Designing a minibinder for Thi970DRAFT_02322

The target is the Thiorhodovibrio nucleoid-associated protein Thi970DRAFT_02322, or possibly one domain of it.

Target sequence: MIEDLDKILTIAGRMQTEMPALKEKLAATDFTAEAGGGAVSATVNGKLGIVDLKIAEQIRNDPTTDYDLLETLIKAAISAAQAQAADAAAKAMKELTGGMDIAEG

Starting binder: MTREEIEELYLEFRERVGEKGKNLDPQERLFFGPFIAQAEESKDTNPEKFEILVRAFLAAFDS

Backbone model:
Amino acid sequence: MIEDLDKILTIAGRMQTEMPALKEKLAATDFTAEAGGGAVSATVNGKLGIVDLKIAEQIRNDPTTDYDLLETLIKAAISAAQAQAADAAAKAMKELTGGMDIAEG
Amino acid sequence: MTREEIEELYLEFRERVGEKGKNLDPQERLFFGPFIAQAEESKDTNPEKFEILVRAFLAAFDS
């Protein structure tokens, strides 16, 4: 109760004072992921904007390309890059909250 | 916390998240999404953790 209040105020204070710098750092960070063994590469930023999308030259030049598969790989690459950005944000938030185990006595 | 107290705190949390969410940009959603999910998961599994997380959120962003 009173011990919980100290933890609450510590975490709240870190969120208020450290959050602006973390937002700026994340916004300046790009996250790149691939799908299909490199057939598709996607890059997103910390604001989840898609910064780049590359399809391997061999795929682009192949008239037999399976476009249903390519669409799936594009979605997978973008989703994976977005997951990296989300993971970076989650790790930053966990650091601000002083770690995971608040029930630790 | 009693179950009633947990539910009341959860309703307050949901209301404040909804209000703040209307003004969150995509980057802010990246920071708060994992936090909200952790708080919601802990509501039934670890009420002590739930209370700490929710009250810290309310204290940090309610004013």

All structures and binding effects here are computed rather than measured, and may be mistaken.

What does K49E do in the binder's third helix?

Prediction: No appreciable change. The lysine only grazes target M100, while the glutamate rests against it, to no evident benefit. The starting design remains the current lead.

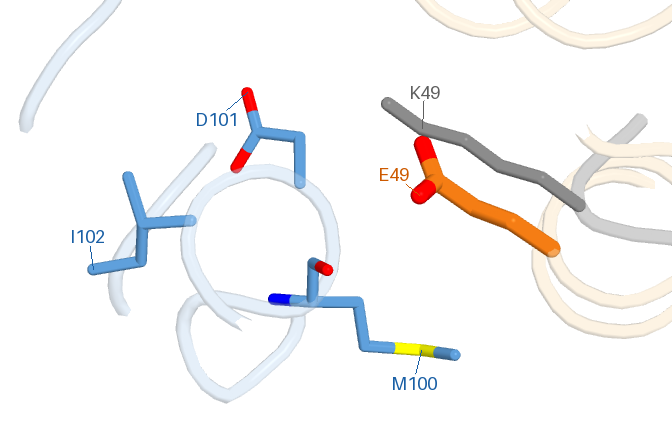
K49E near target M100, D101 and I102, with the old side chain gray, the new one orange and the target's residues blue. These views use one predicted model apiece and draw its polar contacts as dashes; only those that persist from model to model count as bonds in the text.

How does F31Y/P34L fare in the second helix?

Prediction: A loss, and the pair is dropped. Binder F31 nestles among target M19, L22, K23, L26, A89 and M93, and binder P34 meets target A90. The variant cannot be placed reliably, so its contacts are unknown. Either the added hydroxyl or the bulkier leucine could be responsible.

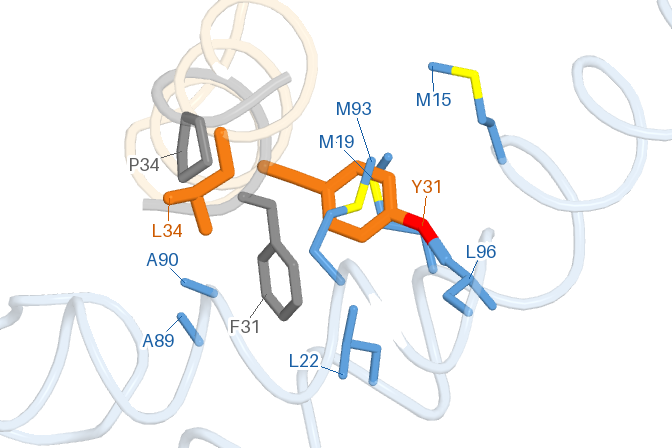
F31Y/P34L with target M19, L22, A89, A90 and M93.

What about P34A/K49E?

Prediction: The calculation favors it, making it the current lead. Binder A34 keeps the contact with target A90, and binder Q38 gains a hydrogen bond to target T97. Binder E49 lies near the like charge of target D101. Since K49E alone was neutral, P34A is the likelier cause, perhaps because alanine restores a backbone NH that helps the helix.

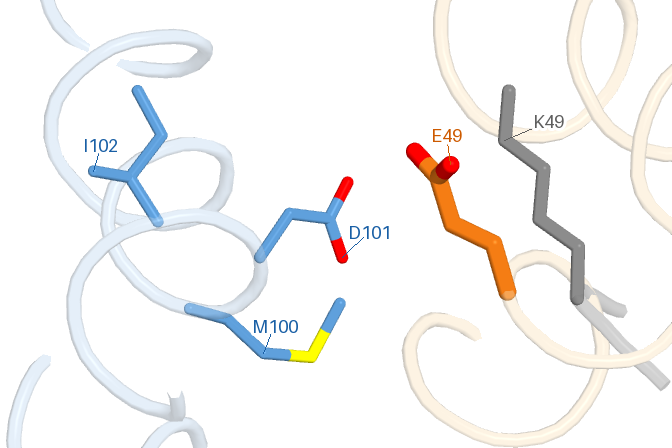
K49E beside target M100, D101 and I102.

What follows from L53I/A56K in the third helix?

Prediction: A large loss, with no dependable pose, so the lead stands. In the lead, binder L53 touches target T97, and binder A56 fits against target I8, I11 and A12. A long, charged lysine probably suits that snug nonpolar patch poorly, though the isoleucine may contribute.

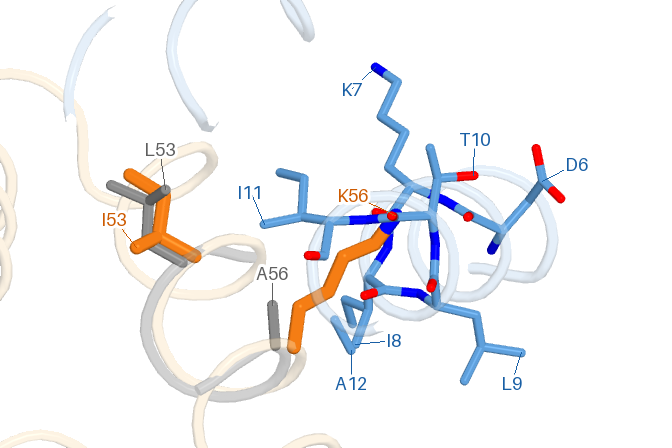
L53I/A56K laid onto the earlier design's pose, near target I8, I11 and A12.

Does shortening a second-helix side chain with E41D matter?

Prediction: Affinity is expected to stay about level. Neither acid holds a steady contact with the target, which may explain the indifference. The lead is unchanged.

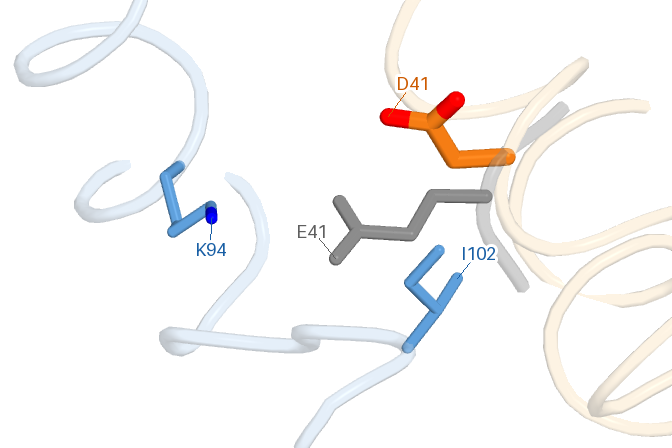
E41D with target K94 and I102.

What happens with Q27T/S42A, both in the second helix?

Prediction: A large gain, and both mutations enter the lead. Binder Q27 hydrogen-bonds to the backbone of target K23 and lies against target K23 and K47. Threonine instead bonds to the backbone of target G46 and fits against target K23 and L26, while binder P26 picks up target K47. Binder position 42 has no lasting contact either way. The new contacts point to the threonine, but this step cannot separate the two.

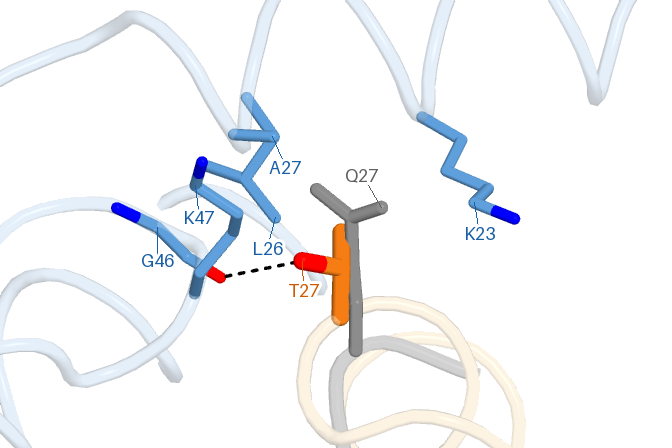
Q27T among target K23, L26, G46 and K47.

How does the binder respond to E41M/F57P?

Prediction: It is much less likely to bind, by the model, and the pair is discarded. Binder position 41 still has no steady partner. Binder P57 meets target M15 more closely than phenylalanine does, but proline may distort the third helix. Consistent with that, binder A56 loses target A12, and binder Q38 loses its bond to target T97.

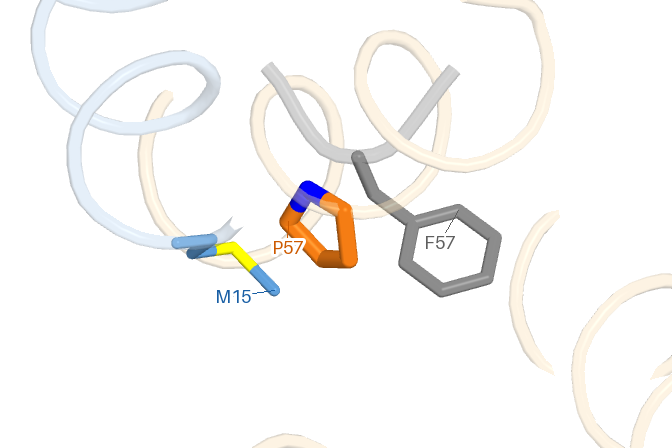
F57P next to target M15.

What is the effect of A60V, at the end of the third helix?

Prediction: Essentially none, so alanine stays. Valine keeps the contacts with target A12, M15 and Q16, although the backbone hydrogen bond to target Q16 disappears. That bond seems dispensable here.

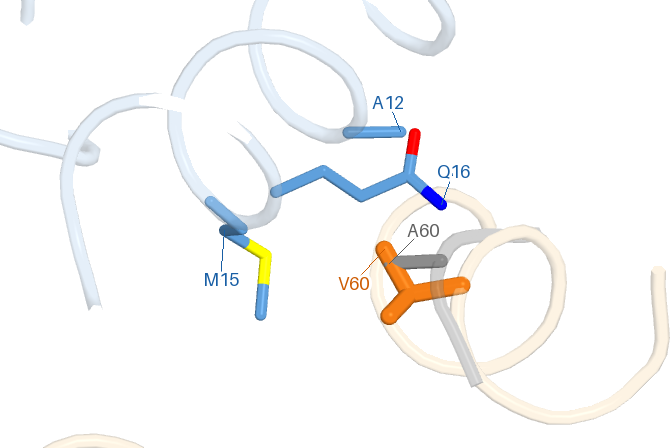
A60V against target A12, M15 and Q16.

What does reversing a charge in the binder's tail with D62R do?

Prediction: It is expected to enhance affinity and joins the lead. Neither residue touches the target steadily, though binder I52 gains a contact with target D4. The contacts do not really explain the gain.

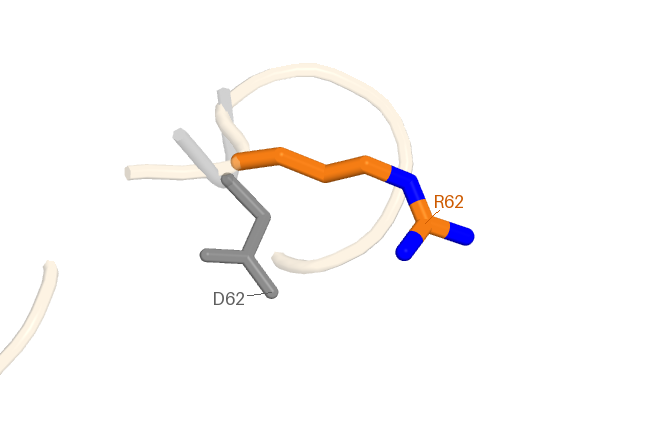
D62R, with no target residue close enough to be drawn.

How does F31Y/A59L compare?

Prediction: About even, and it is not adopted. Binder Y31 keeps the phenylalanine's contacts and adds a hydrogen bond to the backbone of target L22. Binder L59, in the third helix, settles on target A12, which alanine only brushes. Tyrosine appears tolerated, casting suspicion on P34L in the earlier pair, although the lead has since changed.

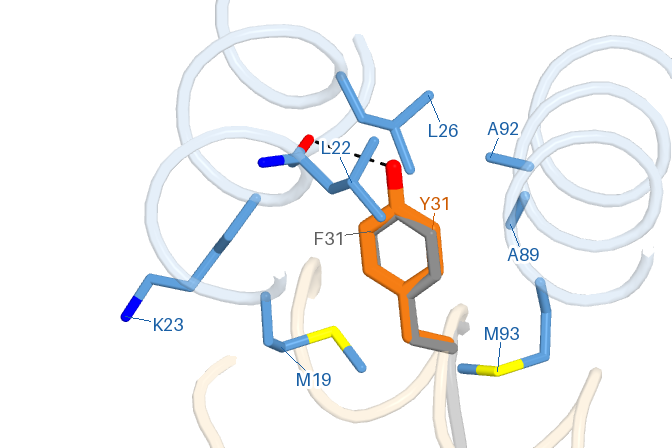
F31Y surrounded by target M19, L22, K23, L26, A89, A92 and M93.

What comes of D25L/E41Y?

Prediction: The calculation disfavors it, and the lead stays. Binder D25, in the loop before the second helix, forms a salt bridge with target K23 that leucine cannot make. Binder Y41 finds no steady contact. The missing charge pair is the more plausible cause.

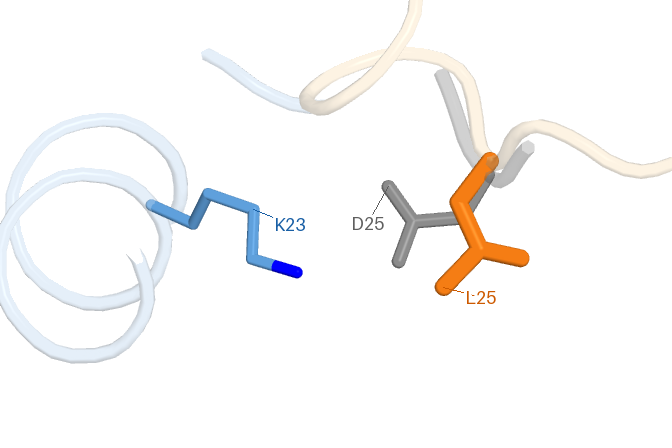
D25L near target K23.

And T27Q/E49R?

Prediction: A loss, so neither is kept. Binder Q27 bonds to the backbone of target K23 again, giving up target G46 and L26. Binder R49 merely skims target T97, where the glutamate has no steady partner. The threonine's lost contacts may account for the result.

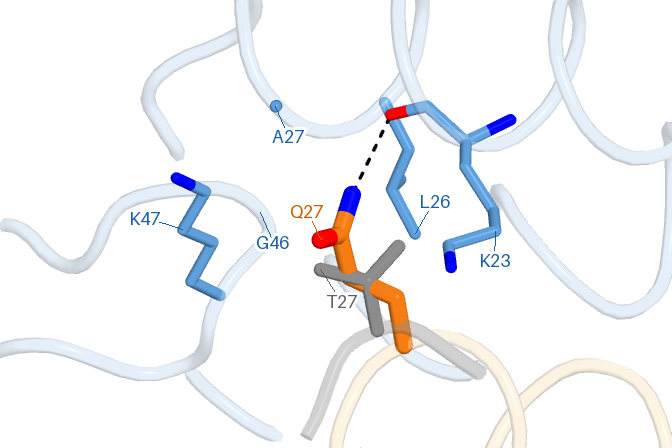
T27Q with target K23, L26, G46 and K47.

What does L30T/Q38R do along the second helix?

Prediction: It is expected to reduce affinity sharply and is set aside. Binder L30 covers target L48, A85 and A86, whereas the smaller, more polar threonine touches target A86 and A89. Binder R38 leans on target M100 and forgoes the hydrogen bond to target T97. Either the reduced nonpolar cover or the lost bond could matter.

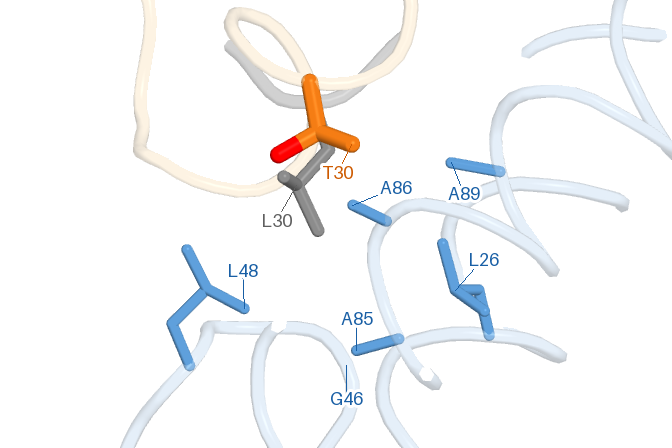
L30T near target L48, A85, A86 and A89.

How does E28A/A60L turn out?

Prediction: It is less likely to bind, by the model, so the lead holds. In the second helix, binder A28 still touches target K23 but lacks the glutamate's salt bridge. Binder L60 keeps target A12 and M15 while losing target Q16. The missing charge and the extra bulk are both possible causes.

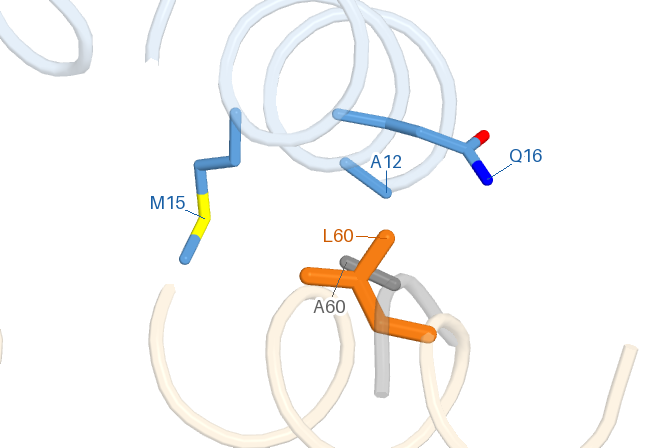
A60L beside target A12, M15 and Q16.

What does T27Q do by itself?

Prediction: A large loss, so threonine stays. Glutamine again trades target G46 and L26 for target K47 and a bond to the backbone of target K23. This step isolates the position and supports crediting Q27T for the earlier gain. The short, branched threonine probably fits better between the target's helix and loop.

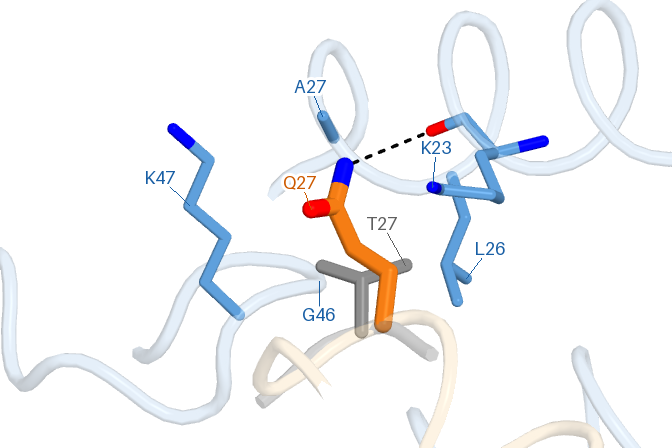
T27Q among target K23, L26, G46 and K47.

What is the result of Q38F/A60N?

Prediction: The calculation strongly disfavors it, and the lead is retained. Binder F38 spreads over target A90, M93 and K94 but cannot hydrogen-bond to target T97. The polar binder N60 makes only glancing contact with target A12, M15 and Q16. The ring's new contacts evidently do not offset what the pair gives up.

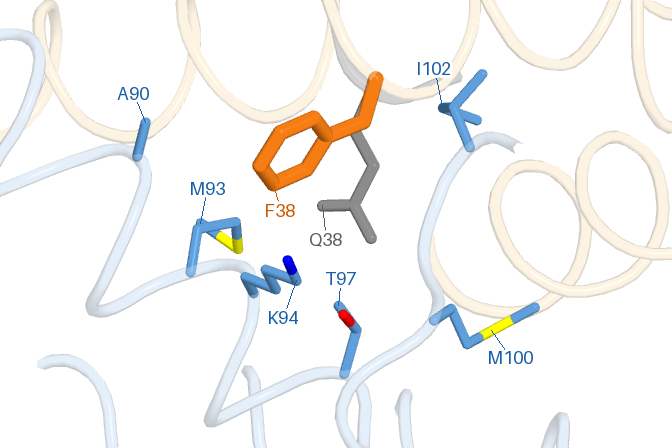
Q38F with target A90, M93, K94 and T97.

Does E41K/N46D make a difference?

Prediction: No clear gain or loss, and it is not carried forward. Binder position 41 and loop position 46 have no steady target contacts before or after, which may be why their charges matter little.

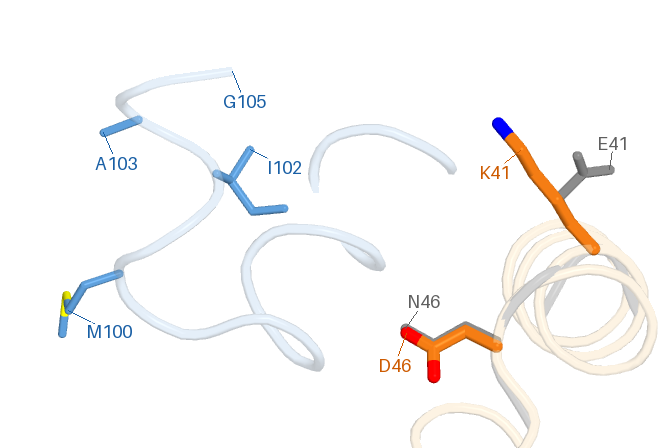
E41K/N46D with target M100, I102, A103 and G105.

What about E28Y/R55L?

Prediction: A large loss, leaving the lead in place. Binder Y28 lies against target K23 without a salt bridge, and binder L55, in the third helix, touches target I8 as arginine does. Binder F35 also loses target M15 and T97. Removing the acid may hurt, but R55L has not been tested separately.

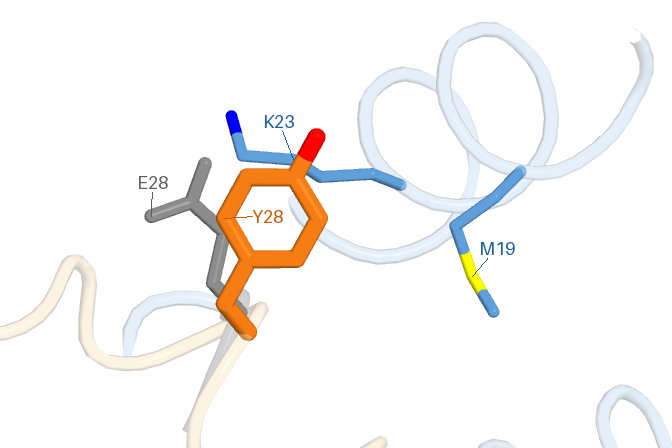
E28Y near target M19 and K23.

The best design overall carries Q27T/P34A/S42A/K49E/D62R. It has a confidently modelled interface and a large predicted gain over the start.

Final binder: MTREEIEELYLEFRERVGEKGKNLDPTERLFFGAFIAQAEEAKDTNPEEFEILVRAFLAAFRS

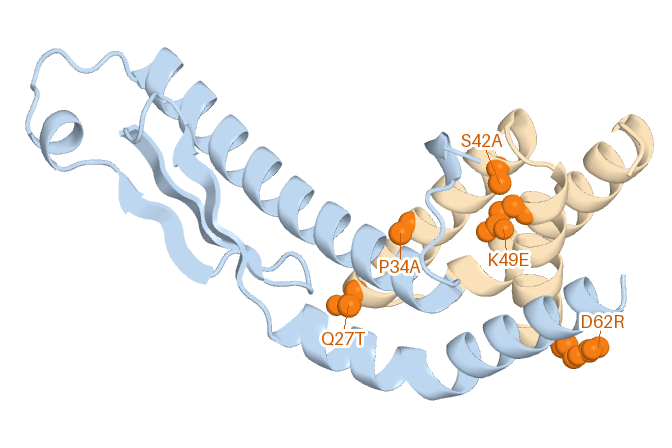
The final complex, with the target pale blue, the binder pale orange and the side chains that differ from the start as orange spheres.

For this target, the predictions favor a nonpolar core on the binder's second helix: an aromatic ring at 31 among target M19, L22, L26 and M93, L30 against target L48, A85 and A86, and F35 against target M15, M93 and T97. A small alanine at binder position 34 appears to suit target A90. On the third helix, binder I52, A56 and A60 line the target surface from I8 to Q16, and the favored designs keep position 56 small and position 60 small and nonpolar.

Around that core, the best-supported preference is threonine at binder position 27, reaching the backbone of target G46. The predictions also favor acids at binder positions 25 and 28 for target K23, and glutamine at 38 for target T97, though that evidence comes from paired mutations. Arginine at binder position 62 is favored for unclear reasons.

The calculations argue against glutamine at binder position 27 and, less directly, against proline within the third helix, bulk at 34 or 56, a small polar residue at 30, and removing the partners of target K23 and T97.